# Designing a minibinder for ATP synthase subunit delta

The target is F0F1 ATP synthase subunit delta from *Mycoplasmopsis cynos*.

Target sequence: MYQKSHASAYAVAIFDIVQEEKEDKFKKLQNEFELLKEIIDSNPEFIDYLKNDSISETTRLETIDLAFKDFDWIITNTLKVVTIRKAITYLKKIIIEYLKLSNRHLKVRYIQVVSRLSIIRKATWRYKIKITKNHT

Starting minibinder: QNANGNPYSLELELFVEADDPDSEQVREEGRELIETAQKVHNVYAAFGFSGDEIEEAIEKHLDALIRRFAAAQ

Predicted complex (target, then binder):
Amino acid sequence: MYQKSHASAYAVAIFDIVQEEKEDKFKKLQNEFELLKEIIDSNPEFIDYLKNDSISETTRLETIDLAFKDFDWIITNTLKVVTIRKAITYLKKIIIEYLKLSNRHLKVRYIQVVSRLSIIRKATWRYKIKITKNHT
Amino acid sequence: QNANGNPYSLELELFVEADDPDSEQVREEGRELIETAQKVHNVYAAFGFSGDEIEEAIEKHLDALIRRFAAAQ
Repeated sequence: MYQKSHASAYAVAIFDIVQEEKEDKFKKLQNEFELLKEIIDSNPEFIDYLKNDSISETTRLETIDLAFKDFDWIITNTLKVVTIRKAITYLKKIIIEYLKLSNRHLKVRYIQVVSRLSIIRKATWRYKIKITKNHT
Repeated sequence: QNANGNPYSLELELFVEADDPDSEQVREEGRELIETAQKVHNVYAAFGFSGDEIEEAIEKHLDALIRRFAAAQ
């Protein structure tokens, strides 16, 4: 069960990269890794695809770029690295460990903001979705 | 079944009722809803899910995000 040294090593490397970026990138990456985790939890087919050695590595990496084009490059790079290194089975654990590091970092920043500002806002959201099949 | 051949178009309408609808918080939340829907749409389409499955996936993630916004208030 515990592959802490492998998953933790990947998570620390990701965290270090994000630290070298802009500070506001932590919030973006936390949201994107949470979304990625939810997608793979709901759809193990995504992991099965990336593990499938009958599909060339080049094709699998191209699929990552196409499917995740709207995600930050750190997300797509993480997916590619674990695919190349045949470590895709650790992906969920890597995400969980990264989110632990990110949450601790963001909690410190949140405390600093609350100490300077008192903001209470209410917002209620609704939406309508329409999915249309393209004719061509 | 890749993103180059995404067979589905997404239209998303957002509605907000807020104390300050022009605040940076509301703008950021709206942007996050739009970006999440676009990301889920593209990922699921690239892996060959049907339009109904894409819609359900988007609804699931948007509902979760809206709940998270409400919990942060």

All structures and binding effects described here are computed predictions, with no laboratory measurement behind them.

## The helices and the ends of the strand

If F47Y is made, the binder is predicted to bind the target about equally well. Phe47, on the binder's first helix, rests against the target's Phe46, Tyr49, Thr63 and Ala67, and tyrosine keeps the same neighbors. The ring appears to do the work, while the added hydroxyl finds no hydrogen bond across the interface. The starting design remains the template, the best design so far, on which each new variant is built.

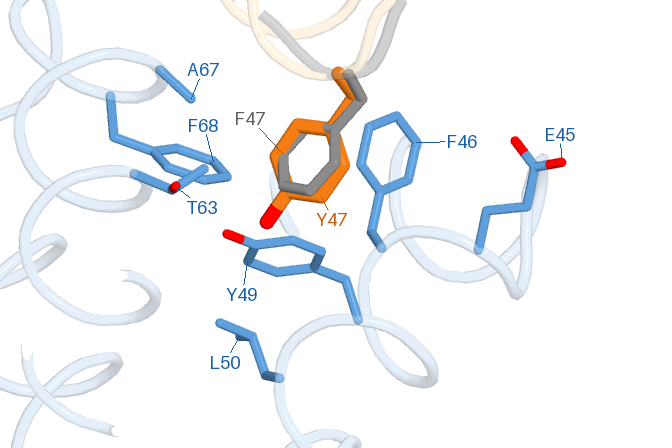
F47Y near the target's Phe46, Tyr49, Thr63 and Ala67, with the old side chain in gray, the new one in orange and target residues in blue. The close-ups each come from a single predicted structure, whose polar contacts are dashed; the text goes by what most predictions agree on, which may be fewer bonds.

Predicted affinity after P7T and I58F stands roughly level with that of the template. Binder position 7, in the loop before the strand, bonds to the target's Asn134 through its backbone, which threonine does as well as proline. On the second helix, Phe58 extends isoleucine's contact with target Ile129 to Ile131, but the binder's Leu10 loses touch with Ile131, so packing may simply be redistributed. Neither replacement is kept.

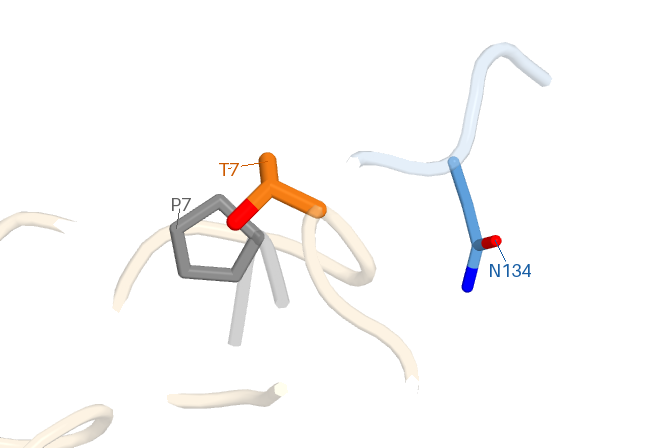
P7T beside the target's Asn134.

Carrying A18D and Q73E, the binder forms a predicted interaction that about matches the template's. Asp18, at the end of the strand, touches target Ala123 as alanine did. The binder's last residue trades its packing and its hydrogen bond to the Ala123 backbone for a salt bridge with target Lys122, while binder Asp19 loses its backbone bond to that lysine. Gains and losses seem to cancel, and the template stays.

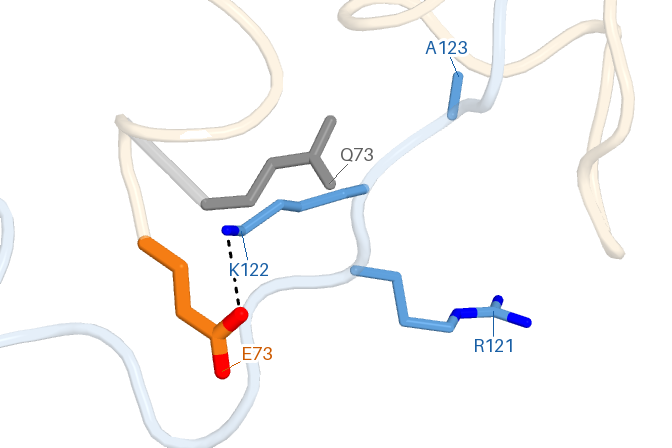
Q73E with the target's Arg121, Lys122 and Ala123.

## The middle of the strand and the neighboring helices

If E13R and V40F are made, the binder is expected to bind worse. In the template, Glu13 pairs backbone to backbone with target Lys128, and Val40 on the first helix lies against target Leu35. The variant cannot be placed reliably on the target, so its contacts are unknown. Arginine might be repelled by the lysine, or phenylalanine might be too large for its spot.

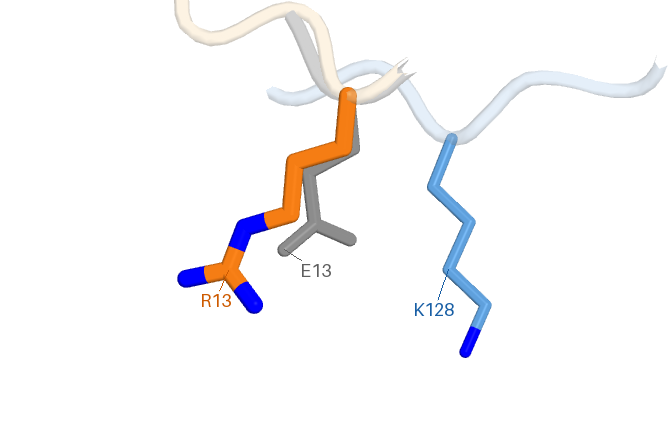
E13R and the target's Lys128.

Computed affinity after E55A stands above that of the template. Glu55, on the binder's second helix, presses against target Ile131, whereas alanine only grazes Ile129 and Ile131. Less contact can be useful: a carboxylate is costly to shield from water, and removing it from beside these hydrophobic side chains plausibly relieves that cost. This variant becomes the template.

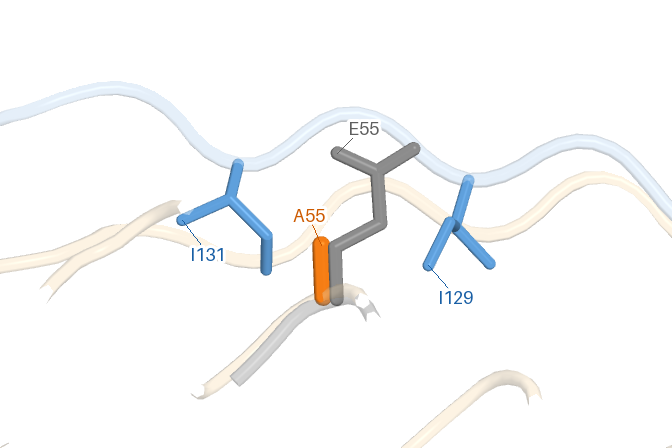
E55A next to the target's Ile129 and Ile131.

Carrying E13W, the binder forms a modelled interaction weaker than the template's. Tryptophan preserves the backbone pairing with target Lys128 and adds packing against Lys128 and Lys130, although binder Asp19 loses its backbone bond to Lys122. The extra surface may not make up for losing a negative charge near these lysines. Glu13 stays.

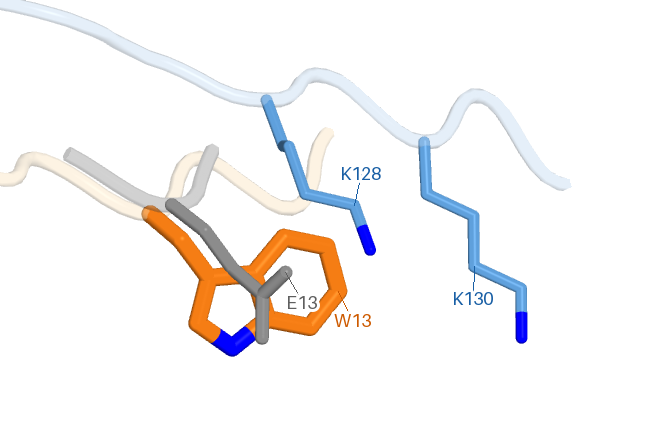
E13W with the target's Lys128 and Lys130.

If E13L is made, the binder is predicted to bind far worse, and no trustworthy bound arrangement emerges. Leucine could in principle make the same backbone bond to target Lys128, which points to the side chain. Arginine, tryptophan and leucine all remove the acid from binder position 13, and all appear in poorer variants. Attraction to this lysine-rich stretch is a reasonable inference, even though Glu13 shows no direct salt bridge.

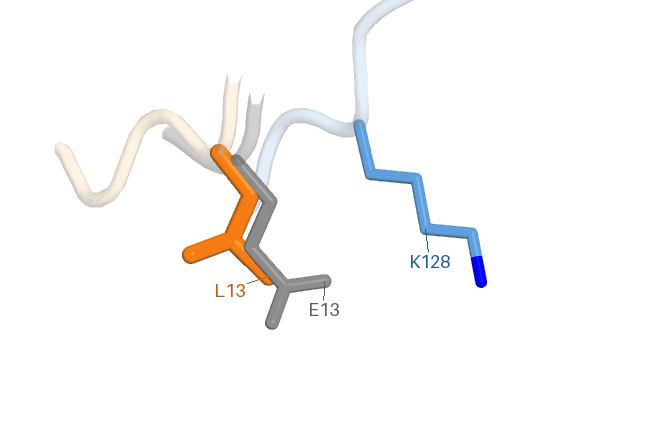
E13L and the target's Lys128.

## The strand's flanks and the first helix

Predicted affinity after V16I and Q25N stands below that of the template. Ile16, on the binder's strand, keeps valine's contact with target Trp125 and also reaches Ala123. On the first helix, Gln25 hydrogen-bonds to the backbone of target Arg121, but the shorter asparagine finds no lasting partner. Binder Asn6 and Ser9 also lose bonds to target Asn134. Either replacement could be responsible, and both are dropped.

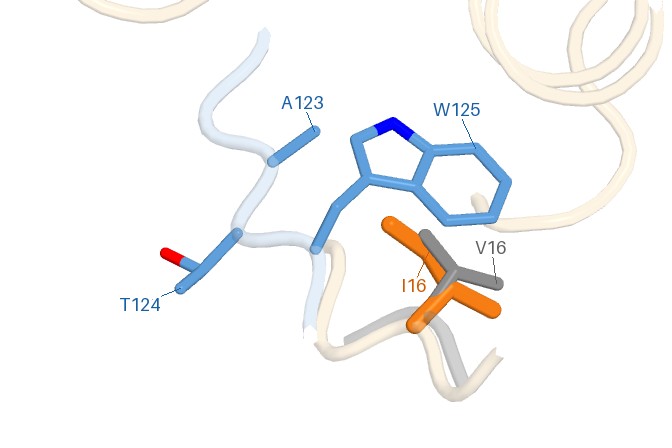
V16I beside the target's Ala123, Thr124 and Trp125.

Carrying V40T and R68M, the binder forms a predicted interaction far weaker than the template's, with no dependable placement on the target. Threonine puts a hydroxyl where binder Val40 meets the hydrophobic target Leu35. Methionine removes the charge that lets Arg68, on the second helix, form a salt bridge with target Glu34. Both are plausible costs that this pair cannot separate, though Val40 has now been replaced in two poorer variants.

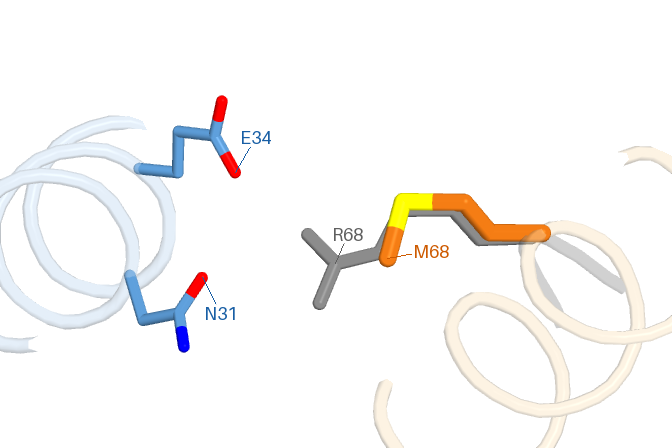
R68M near the target's Asn31 and Glu34, with the variant laid onto the earlier design's pose.

If S9T and E59K are made, the binder is expected to bind worse. Thr9, early in the strand, retains serine's hydrogen bonds to target Thr132 and Asn134, but nearby Asn6 and Tyr8 of the binder lose contacts with Asn134 and Lys133, respectively. On the second helix, Lys59 holds target Tyr127 as glutamate did but lets go of Ile129. It also brings positive charge toward an already basic target strand, which may contribute. The template is unchanged.

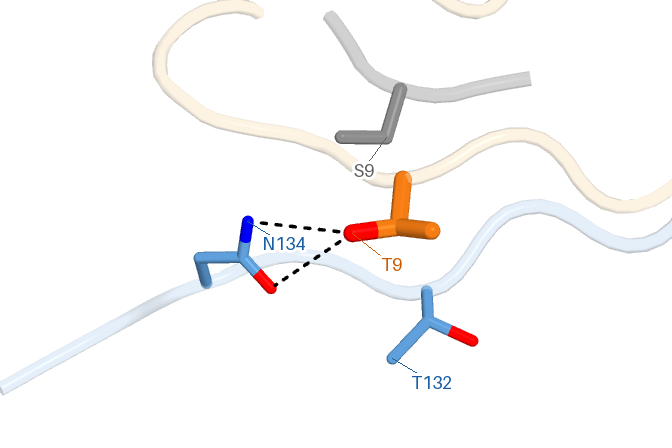
S9T with the target's Thr132 and Asn134.

Modelled affinity after E32Y stands below that of the template. Glu32, on the binder's first helix, hydrogen-bonds to target Asn31, while tyrosine merely leans against it. An amide side chain is probably better served by a polar partner than by a ring, so the glutamate stays.

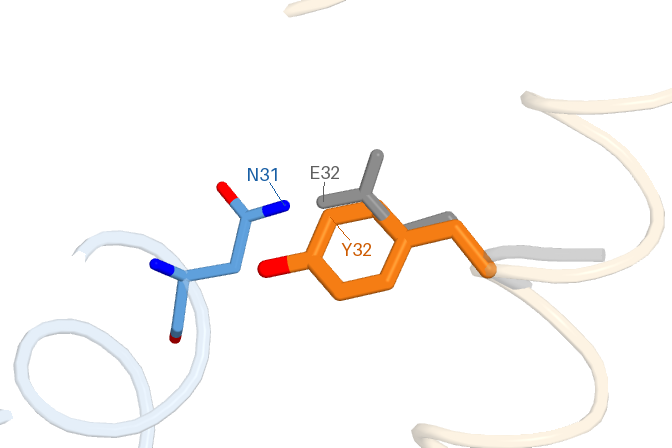
E32Y beside the target's Asn31.

Carrying S9H and D63Y, the binder forms a computed interaction weaker than the template's. Binder Ser9 bonds to target Thr132 and Asn134, but histidine only brushes Thr132. Asp63, on the second helix, hydrogen-bonds to target Tyr127 and lies against it, whereas tyrosine hardly reaches it. Binder Leu12 loses Tyr127 as well. Both larger side chains seem to fit poorly where small polar ones did, and neither is kept.

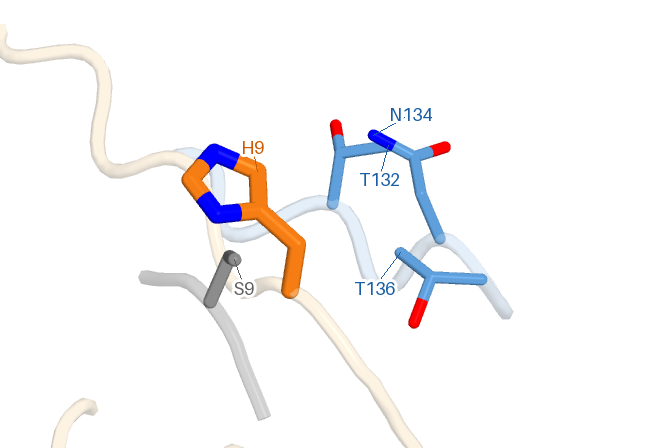
S9H near the target's Thr132, Asn134 and Thr136.

If Y44L is made, the binder is predicted to bind far worse, and its position on the target becomes uncertain. Tyr44, on the first helix, both touches target Asn43 and hydrogen-bonds to it. Leucine has neither the hydroxyl nor the reach of the ring. With no other replacement involved, this suggests that Tyr44 is an important anchor.

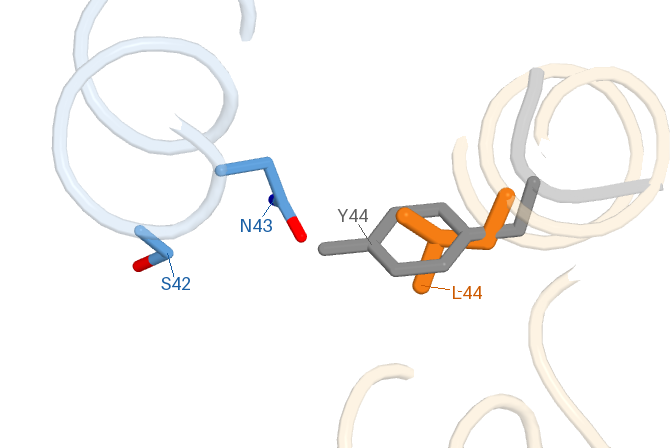
Y44L with the target's Ser42 and Asn43.

Predicted affinity after A46Y stands below that of the template. Binder Ala46, also on the first helix, sits against target Leu66 and Ala67, and the much larger tyrosine gains no further partners. Elsewhere, binder Asp20 gains a salt bridge with target Arg121, but Leu12 loses target Tyr127 and His61 loses its hydrogen bond to target Glu38. The ring may nudge the binder out of its seat, so alanine stays.

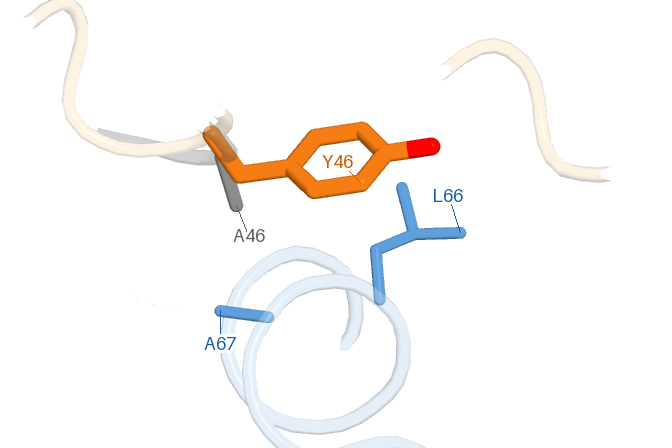
A46Y against the target's Leu66 and Ala67.

## The strand pairing and the residues around it

Carrying Q1M and E17D, the binder forms a predicted interaction stronger than the template's. Its first residue makes no persistent contact with the target as either glutamine or methionine. On the strand, Asp17 keeps glutamate's charge and its backbone bond to target Thr124. The contacts do not explain the gain, and neither replacement can be credited alone. Both join E55A in the new template.

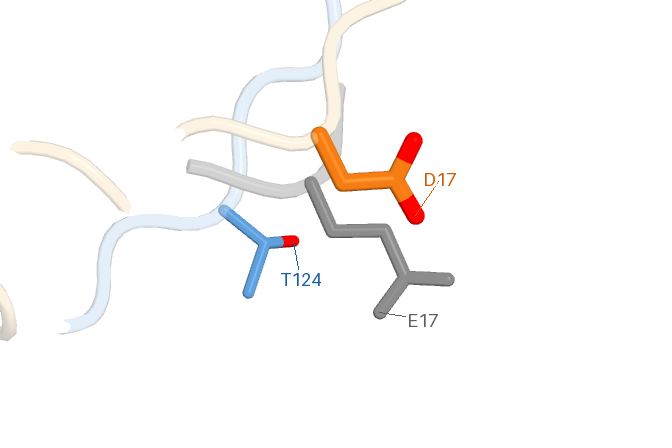
E17D beside the target's Thr124.

If V16W and A55L are made, the binder is expected to bind far worse. Trp16 spreads from target Trp125 onto Ala123 and Thr124, and Leu55 settles against target Ile129 and Ile131, which alanine only grazed. Yet the binder loses backbone hydrogen bonds from Asp17 to Thr124, Asp19 to Lys122 and Glu59 to Tyr127. The added bulk, at one site or both, seems to pry the strands apart. The pair is dropped.

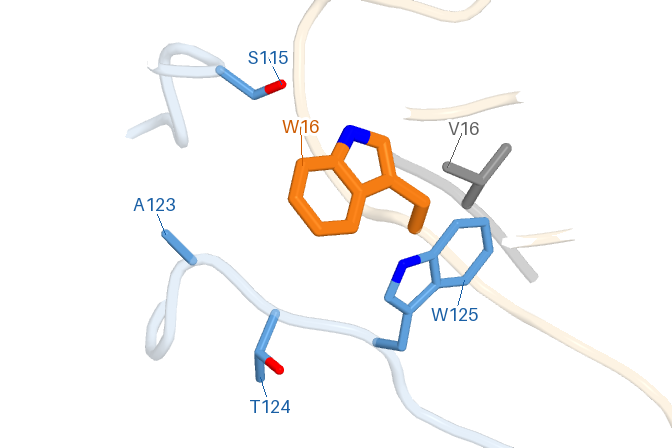
V16W among the target's Ser115, Ala123, Thr124 and Trp125.

Computed affinity after E59Y stands above that of the template. Tyrosine keeps the backbone hydrogen bond to target Tyr127 and the contacts with Tyr127 and Ile129, and binder Leu10 now reaches Ile129 too. An aromatic ring probably suits this largely hydrophobic patch better than a charged side chain, which also fits the poorer variant containing Lys59. E59Y is carried into the template.

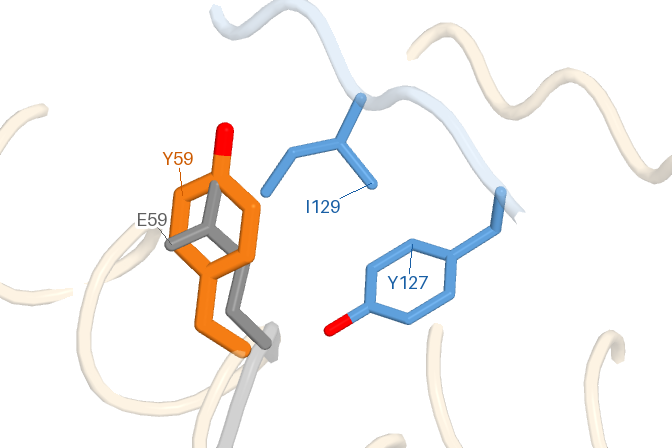
E59Y with the target's Tyr127 and Ile129.

Carrying D17S and A46I, the binder forms a modelled interaction that about matches the template's. Ser17 maintains the backbone bond to target Thr124, and Ile46 touches target Leu66 and Ala67 as alanine did. Peripheral contacts shuffle, with binder Met1 finding target Tyr49 and Thr63 while binder Asn4 leaves target Lys69. Position 46 may accept isoleucine more readily than tyrosine, although the accompanying replacement could mask a cost. The template stays.

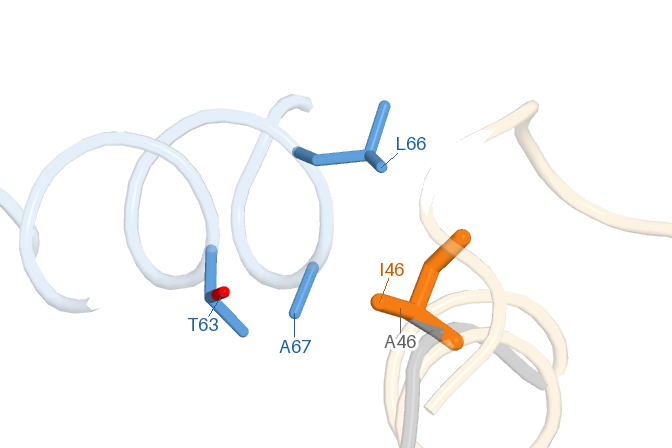
A46I near the target's Thr63, Leu66 and Ala67.

If F15Y and R27K are made, the binder is predicted to bind worse. Tyr15, on the strand, repeats phenylalanine's backbone bond to target Arg126 and its packing along Arg126 and Lys128. Binder position 27, on the first helix, has no stable target contact with either side chain. The contacts leave this loss unexplained, and neither replacement is kept.

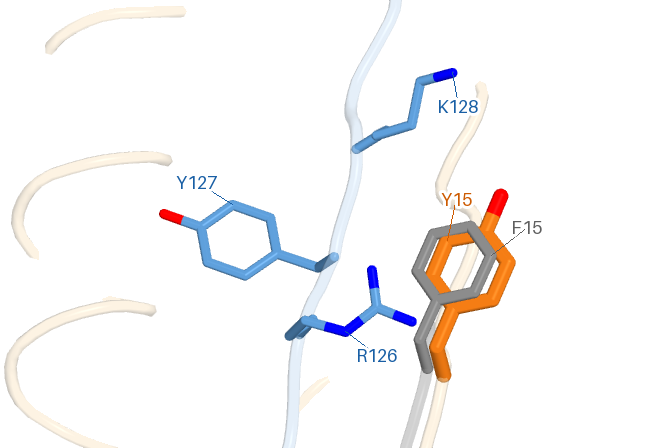
F15Y alongside the target's Arg126, Tyr127 and Lys128.

## What this target wants

The best design carries Q1M, E17D, E55A and E59Y. It is predicted to bind far better than the starting design, and its interface is modelled with confidence.

Final sequence: MNANGNPYSLELELFVDADDPDSEQVREEGRELIETAQKVHNVYAAFGFSGDEIAEAIYKHLDALIRRFAAAQ

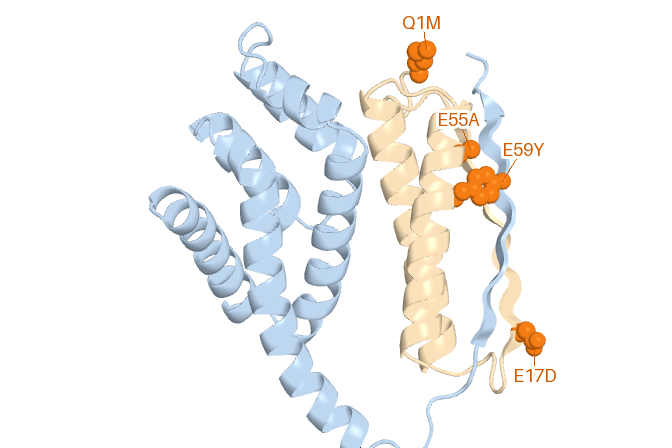
The whole final complex, with the target in pale blue, the binder in pale orange and the side chains that differ from the start as orange spheres.

The predictions favor a binder strand that pairs with the target from Lys122 to Asn134, through the backbones of binder residues 7, 9, 11, 13, 15, 17 and 19. Side chains matter here too. Glutamate is preferred at 13, near the target's lysines, and the best design keeps a small serine at 9, phenylalanine at 15 and a compact valine at 16.

The hydrophobic face of that target strand is covered by nonpolar binder residues: Leu14, Val16, Val26, Leu33 and Ile66 around Trp125, and Leu10, Leu12, Ile58 and Leu62 along Tyr127, Ile129 and Ile131. The clearest predicted gains come from removing acids beside this face, with a small alanine at binder position 55 and an aromatic tyrosine at 59. Asp63 remains as a hydrogen-bond partner for target Tyr127.

Against the target's helices, the predictions favor tyrosine at binder position 44 for Asn43, glutamate at 32 for Asn31, and an aromatic ring at 47. Val40 against target Leu35 and Arg68 near target Glu34 and Glu38 also look worth keeping, though they were only changed in pairs.

The changes to avoid are those that remove the acid at binder position 13, trade a hydrogen bond for packing alone, place a large ring at 46, or add bulk that disturbs the strand pairing. On this target, touching more residues often fails to improve predicted binding.